# Editing a minibinder against a HicB family antitoxin

The target is a toxin-antitoxin system HicB family antitoxin from Gammaproteobacteria.

Target sequence: MINILKVDGYSAVVNYDPDIDMFRGEFTDLNGSADFYATTIDDLKKEAKISLDTFLTVCKERNIEPIKTYSGRFNTRIPSELHKKLVLIATVQGKSINDFVKQAIEKEIIEAEIT

Starting binder: MKKEELEEFVEELKELFSEILKSDFENRFALLTKMQRFFFKFIYQYLDKETRDKLKIKFYKLIMKLSFINYFSDDKEELVKEFENFIEELEKEF

In silico complex, binder last:
């Protein structure tokens, strides 16, 4: 199960930090750091708004785009035996490596969002 | 709170700040997280809500500017001054 908090259209991941006995949130689609901390969930929602608003203000003052953009391109490194199996199975299924990987990623993301 | 606890806290913040200024992009977010965890643990332990709220905004702005340090290479001197001012303000609350 993923703990996601939405604030003004932005998404933050929330986790409990047992070492300091606090909740911690971090926004996932910002060009910088706007983490926030609190001891209760109700306060955490308030802190998320404060952190986000402060971040957007700093971005405006410094003429920085606040939102990350993603090209959809990335590089990865996998074990050579896994790579060999990927090529074989994609070929058997009549799929490009890109299509196979895209579908595997979609499946993992859907399963993480359901659980 | 003991004077020694405050001195240790301030020294650790200064050390983390120095490390962040020298950091590359890959290590910076881990250091920023460490600094934030350390700061928030300390102020929630020792300061009331009104004082925490005052300091948090200034701390947020400092952290956010530190996260942009590679965008603006001439910001480091200004960030050092801003951090030093923040430390002075922080120490006044104890």
């Amino acid at each position: 199960m993923i703990n996601i908090l939405k604030v003004d259209g932005y998404s933050a991941v929330v986790n409990y930090d047992p070492d300091i006995d606090m909740f911690r949130g971090e926004f996932t689609d910002l060009n910088g750091s706007a983490d926030f901390y609190a001891t209760t969930i109700d306060d955490l929602k308030k802190e998320a708004k404060i952190s986000l608003d402060t971040f957007l203000t700093v971005c405006k003052e410094r003429n920085i785009e606040p939102i990350k953009t993603y090209s959809g391109r990335f590089n990865t490194r996998i074990p050579s035996e896994l790579h060999k199996k990927l090529v074989l199975i994609a070929t058997v299924q009549g799929k490009s490596i890109n299509d196979f990987v895209k579908q595997a990623i979609e499946k993992e993301i859907i399963e993480a969002e359901i659980t | 709170m003991k004077k020694e606890e405050l001195e240790e806290f301030v020294e650790e913040l200064k050390e983390l700040f120095s490390e962040i200024l020298k950091s590359d992009f890959e290590n910076r977010f881990a250091l920023l997280t460490k600094m934030q965890r350390f700061f928030f643990k300390f102020i929630y332990q020792y300061l009331d809500k009104e004082t925490r709220d005052k300091l948090k905004i200034k701390f947020y702005k400092l952290i956010m500017k530190l996260s942009f340090i590679n965008y603006f290479s001439d910001d480091k001197e200004e960030l050092v001054k801003e951090f030093e001012n923040f430390i002075e303000e922080l120490e006044k609350e104890f």

All structures and binding outcomes here are computed predictions, and none has been measured in an assay.

## Round 1: lysine in place of Phe40, leucine in place of Lys61

Together these binder edits give a predicted loss, so the starting design remains the running best. On binder helix 2, Phe40 lies against the target's Met22 and Tyr37, whereas lysine reaches only Tyr37. On helix 3, leucine keeps Lys61's contact with target Thr54 but drops Val58. A charge may suit the greasy Met22 patch poorly, though either edit could be responsible.

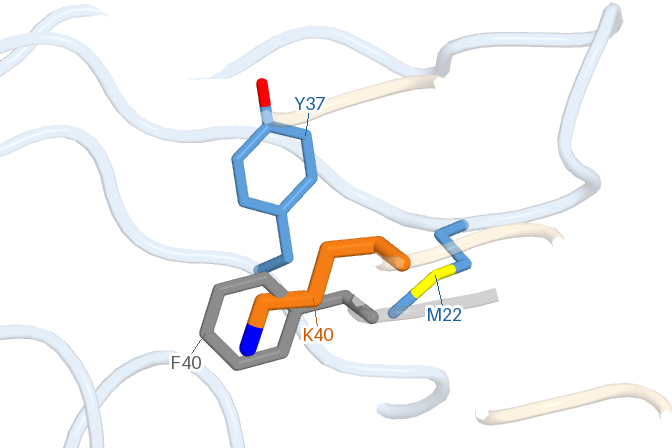
Lysine in place of binder Phe40 near target Met22 and Tyr37, with the old side chain gray, the new one orange and target residues blue. Throughout, dashed lines are the polar contacts of just the one model drawn; the discussion ignores those that don't recur across predictions.

## Round 2: asparagine in place of Phe40, glutamine in place of Met64

The modelled interaction gets stronger, and both edits enter the running best. Asn40 retains the contacts with target Met22 and Tyr37. On binder helix 3, Gln64 stays against target Ala34, Thr54 and Phe55 and gives up Val58. Its amide adds hydrogen bonds that methionine does not make, to target Ser51 and the backbone of Ser51 and Phe55. These plausibly help, but neither edit is tested alone.

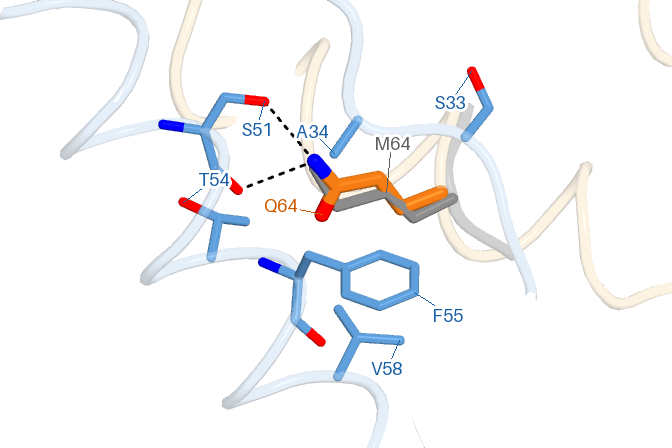
Glutamine in place of binder Met64, with target Ser33, Ala34, Ser51, Thr54, Phe55 and Val58.

## Round 3: asparagine in place of Phe68

A large predicted loss follows, and Phe68 stays. From binder helix 3, its ring touches the target's Asn31, Gly32, Phe55, Val58, Cys59 and Ile64. Asparagine holds only Ile64, and binder Gln64 also loses its side-chain hydrogen bond to target Ser51. A small polar amide probably leaves this mostly hydrophobic patch poorly covered.

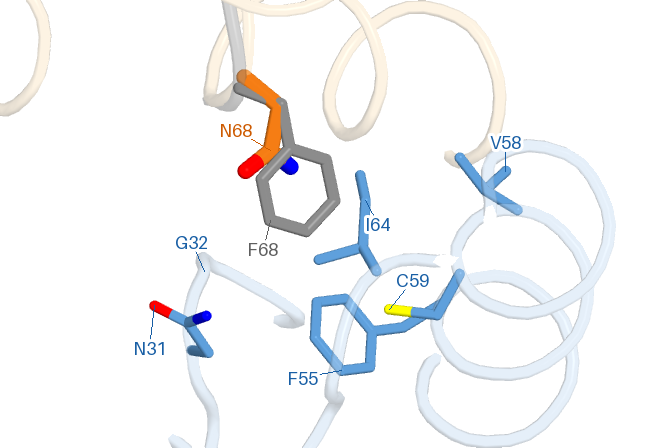
Asparagine in place of binder Phe68, with target Asn31, Gly32, Phe55, Val58, Cys59 and Ile64.

## Round 4: alanine in place of Leu32, asparagine in place of Ser67

This pair underperforms the running best in silico and is dropped. Binder position 32 has no lasting target contact with either residue. Ser67, on helix 3, fits against the target's Gly32–Ser33 loop and hydrogen-bonds to the Ser33 backbone, while asparagine only grazes Ser33. The loop may leave little room, but removing leucine could also disturb the binder's own packing.

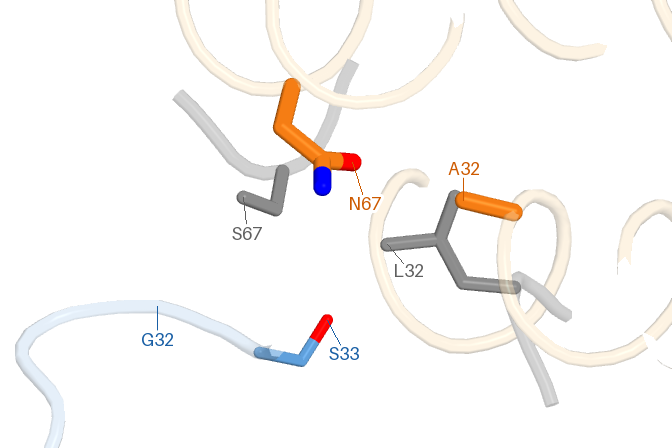
Asparagine in place of binder Ser67 and alanine in place of binder Leu32, with target Gly32 and Ser33.

## Round 5: histidine in place of Lys56

With histidine, the modelled interaction gets weaker, so lysine is retained. Lys56, on binder helix 3, forms a salt bridge with target Glu47 and a hydrogen bond to the backbone of target Tyr37. Histidine hydrogen-bonds to Glu47 but loses both of those links, and binder Ser67 slips off its target loop. Lysine's reach and dependable positive charge seem to matter.

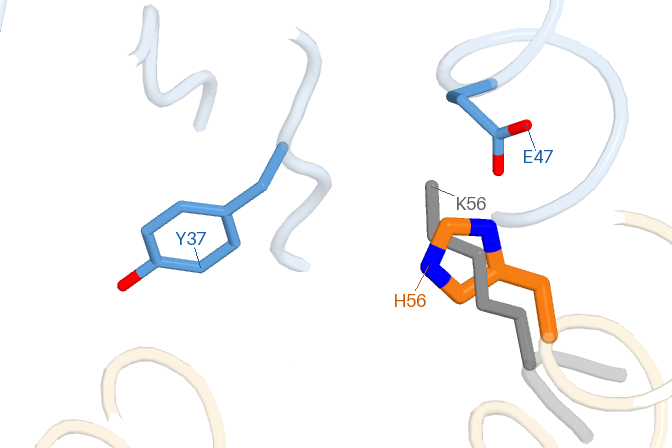
Histidine in place of binder Lys56, with target Tyr37 and Glu47.

## Round 6: glycine in place of Arg37

The result is a predicted loss, and the edit is discarded. Arg37 extends from binder helix 2 to form salt bridges with target Asp17 and Asp19 while resting against Ile20 and Tyr37. Glycine loses the bridges and hardly meets the other two residues. Losing the charge pairing is a likely cause, and glycine may also loosen the helix.

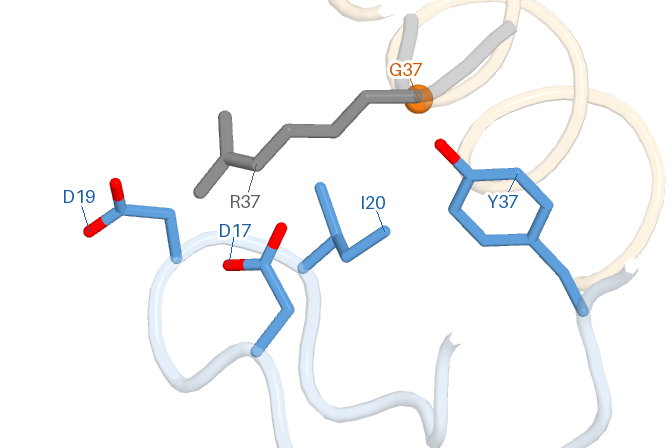
Glycine in place of binder Arg37, with target Asp17, Asp19, Ile20 and Tyr37.

## Round 7: leucine in place of Phe29 and of Gln36

The double leucine variant underperforms in silico, leaving the running best unchanged. Both sites are on binder helix 2. Phe29 covers target Gly32 and Ser33, but Leu29 makes no lasting contact. Leu36 touches target Asp35 and Tyr37, as glutamine does. Hydrogen bonds from binder Thr33, Lys56 and Tyr60 also disappear, while binder Tyr44 gains one. The lost ring may be costly, though the edits cannot be separated.

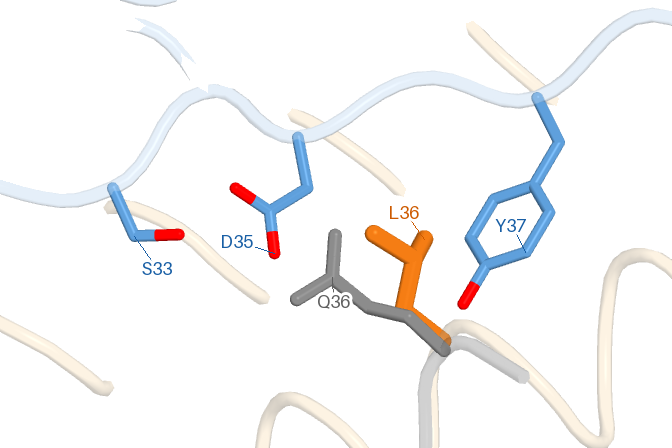
Leucine in place of binder Gln36, with target Ser33, Asp35 and Tyr37.

## Round 8: isoleucine in place of Phe68

Isoleucine brings a predicted gain and joins the running best. It keeps phenylalanine's contacts with target Phe55, Val58 and Ile64 while giving up Asn31, Gly32 and Cys59. Contacts alone do not explain the improvement. Taken with the asparagine result, it suggests that this patch needs a hydrophobic partner and that a compact one fits more comfortably.

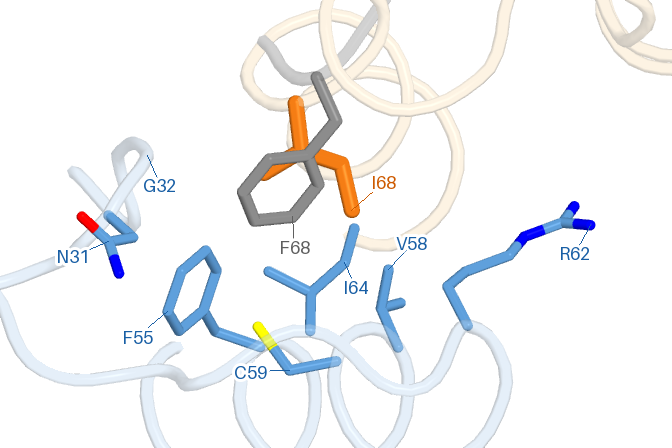
Isoleucine in place of binder Phe68, with target Asn31, Gly32, Phe55, Val58, Cys59, Arg62 and Ile64.

## Round 9: arginine in place of Tyr60, lysine in place of Glu89

Predicted binding is essentially unchanged, and neither edit is kept. On binder helix 3, arginine turns Tyr60's hydrogen bond with target Glu47 into a salt bridge and still lies along target Ile50, Ser51 and Thr54. Position 89, on binder helix 4, makes no lasting target contact either way. Binder Lys56 loses its hydrogen bond to the target backbone, which may offset any benefit.

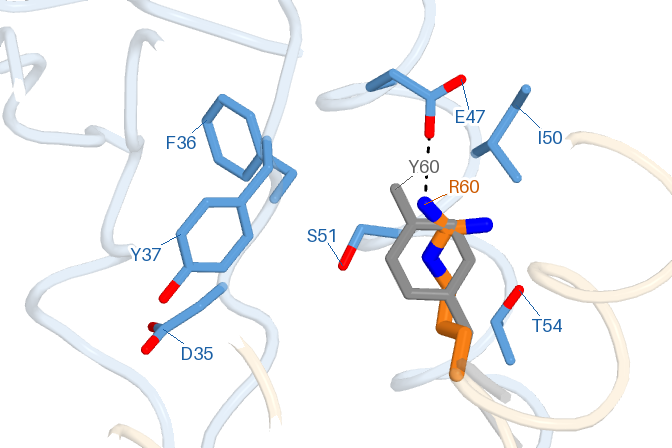
Arginine in place of binder Tyr60, with target Asp35, Phe36, Tyr37, Glu47, Ile50, Ser51 and Thr54.

## Round 10: arginine in place of Lys61

The predicted loss is large, and Lys61 stays. In the running best, this helix 3 lysine touches only target Thr54. With arginine, the binder cannot be placed reliably on the target, so there are no new contacts to compare. The modest old contact does not explain why an edit that preserves charge costs so much.

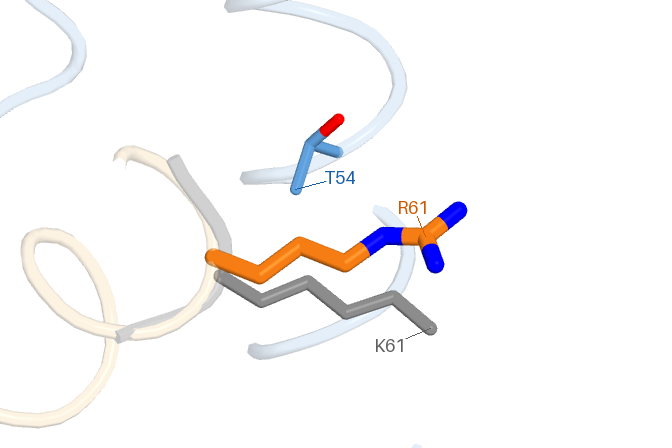
Arginine in place of binder Lys61 near target Thr54, with the variant laid onto the earlier design's pose.

## Round 11: glutamate in place of Thr33

In silico, this variant performs about as well as the running best, which keeps threonine. Thr33, on binder helix 2, touches and hydrogen-bonds to target Arg24, and glutamate makes a salt bridge there instead. Charged groups give up favorable interactions with water when they pair, which may explain why the bridge offers no advantage.

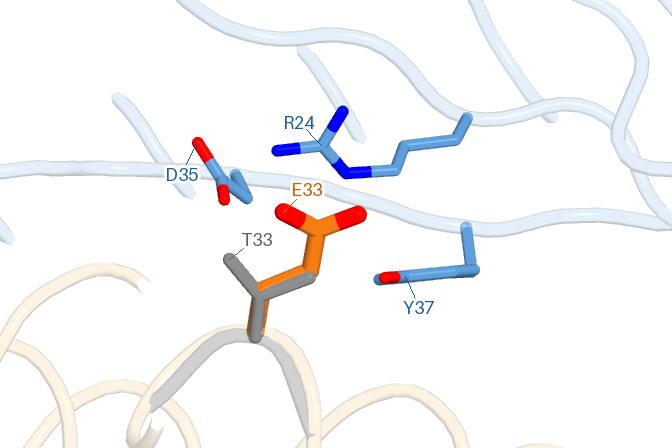
Glutamate in place of binder Thr33, with target Arg24, Asp35 and Tyr37.

## Round 12: tyrosine in place of Asn40

The modelled interaction holds steady, and Asn40 remains. Both side chains meet target Met22 and Tyr37. With tyrosine, binder Phe29 loses target Gly32, and binder Lys56 loses its backbone hydrogen bond to target Tyr37. Position 40 appears to tolerate quite different sizes of uncharged side chain.

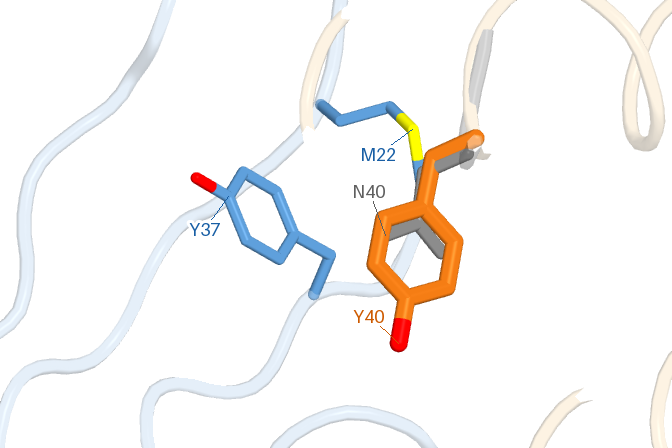
Tyrosine in place of binder Asn40, with target Met22 and Tyr37.

## Round 13: phenylalanine in place of Tyr71

There is no appreciable predicted change, so the edit is not carried forward. Tyr71, on binder helix 3, touches target Ile64, whereas phenylalanine, lacking the hydroxyl, makes no lasting target contact. That contact probably contributes little.

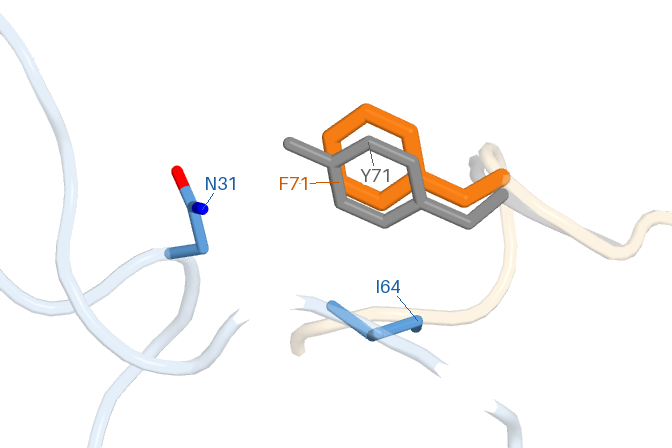
Phenylalanine in place of binder Tyr71, with target Asn31 and Ile64.

## Round 14: tyrosine in place of Arg37 and of Glu78

The modelled interaction gets weaker, and both edits are set aside. Tyrosine at binder position 37 keeps target Ile20 but loses target Tyr37 and the salt bridges to Asp17 and Asp19. On binder helix 4, Tyr78 only brushes target Arg62, with which Glu78 forms a salt bridge. Either lost charge pairing could matter, and the glycine result independently supports keeping Arg37.

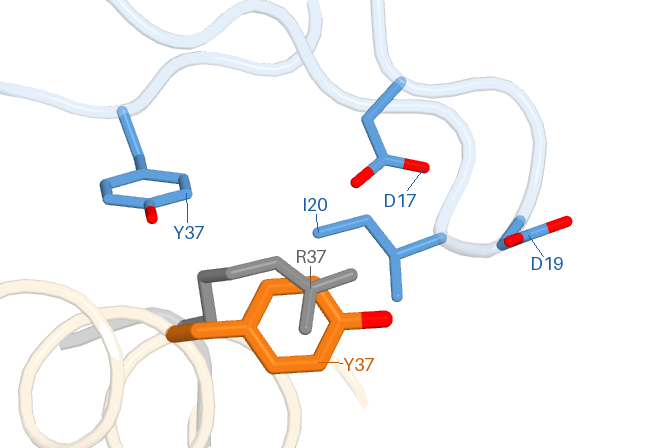
Tyrosine in place of binder Arg37, with target Asp17, Asp19, Ile20 and Tyr37.

## Round 15: serine in place of Gln36

Serine outperforms glutamine in silico and enters the running best. Binder Gln36 leans against target Tyr37, while Ser36 hydrogen-bonds to target Asp35 instead. Binder Tyr44 also gains a hydrogen bond to the backbone of target Tyr37. The short side chain may let helix 2 settle better against this target strand, with its hydroxyl well placed for the carboxylate.

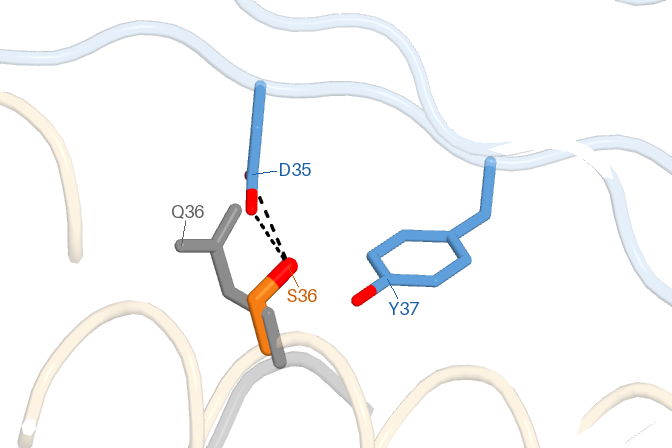
Serine in place of binder Gln36, with target Asp35 and Tyr37.

## Round 16: glutamate in place of Asp75

Neither a predicted gain nor a loss emerges, and Asp75 stays. From the loop after binder helix 3, both acids form a salt bridge with target Arg62. The flexible arginine probably accommodates either length.

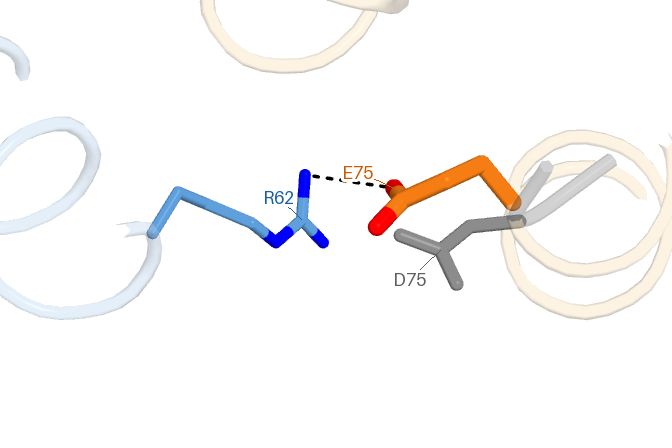
Glutamate in place of binder Asp75, with target Arg62.

## What the predictions favor against this target

The best design comes from round 15 and carries Ser36, Asn40, Gln64 and Ile68. It shows a large predicted gain over the start, and its interface is modelled with confidence.

Final binder: MKKEELEEFVEELKELFSEILKSDFENRFALLTKMSRFFNKFIYQYLDKETRDKLKIKFYKLIQKLSIINYFSDDKEELVKEFENFIEELEKEF

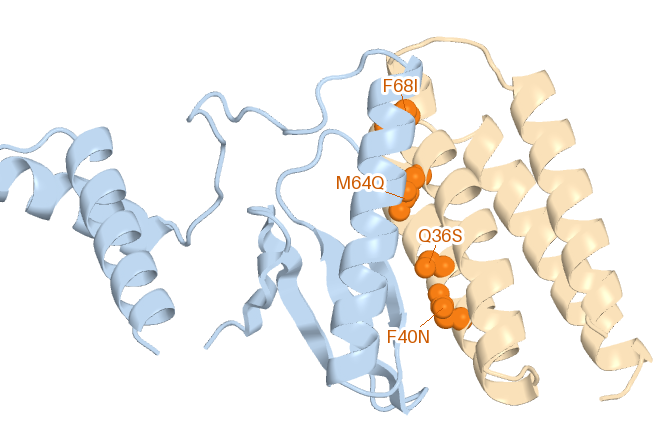
The final complex, with the target pale blue, the binder pale orange and side chains that differ from the start shown as orange spheres.

Binder helices 2 and 3 carry the interface. On helix 2, the predictions favor a small hydroxyl side chain at position 36 for target Asp35, and arginine at 37 for the acidic patch around target Asp17. Position 33 accepts threonine or glutamate opposite target Arg24, and position 40 accepts asparagine or tyrosine against target Met22 and Tyr37.

On helix 3, they favor lysine at 56 for target Glu47 and a compact hydrophobic residue at 68 for the target surface around Val58 and Ile64. Gln64, hydrogen-bonded to target Ser51, is also supported, as is keeping Phe29 and Ser67 against the target's Gly32–Ser33 loop, though that evidence comes from paired edits. In the binder's following loop, either acid at 75 suits target Arg62.

The clearest binder edits to avoid are asparagine at 68 and arginine at 61, followed by glycine at 37 and histidine at 56. Turning a hydrogen bond into a salt bridge brings no predicted gain in the variants tried, and a side chain that touches more of the target does not necessarily fare better.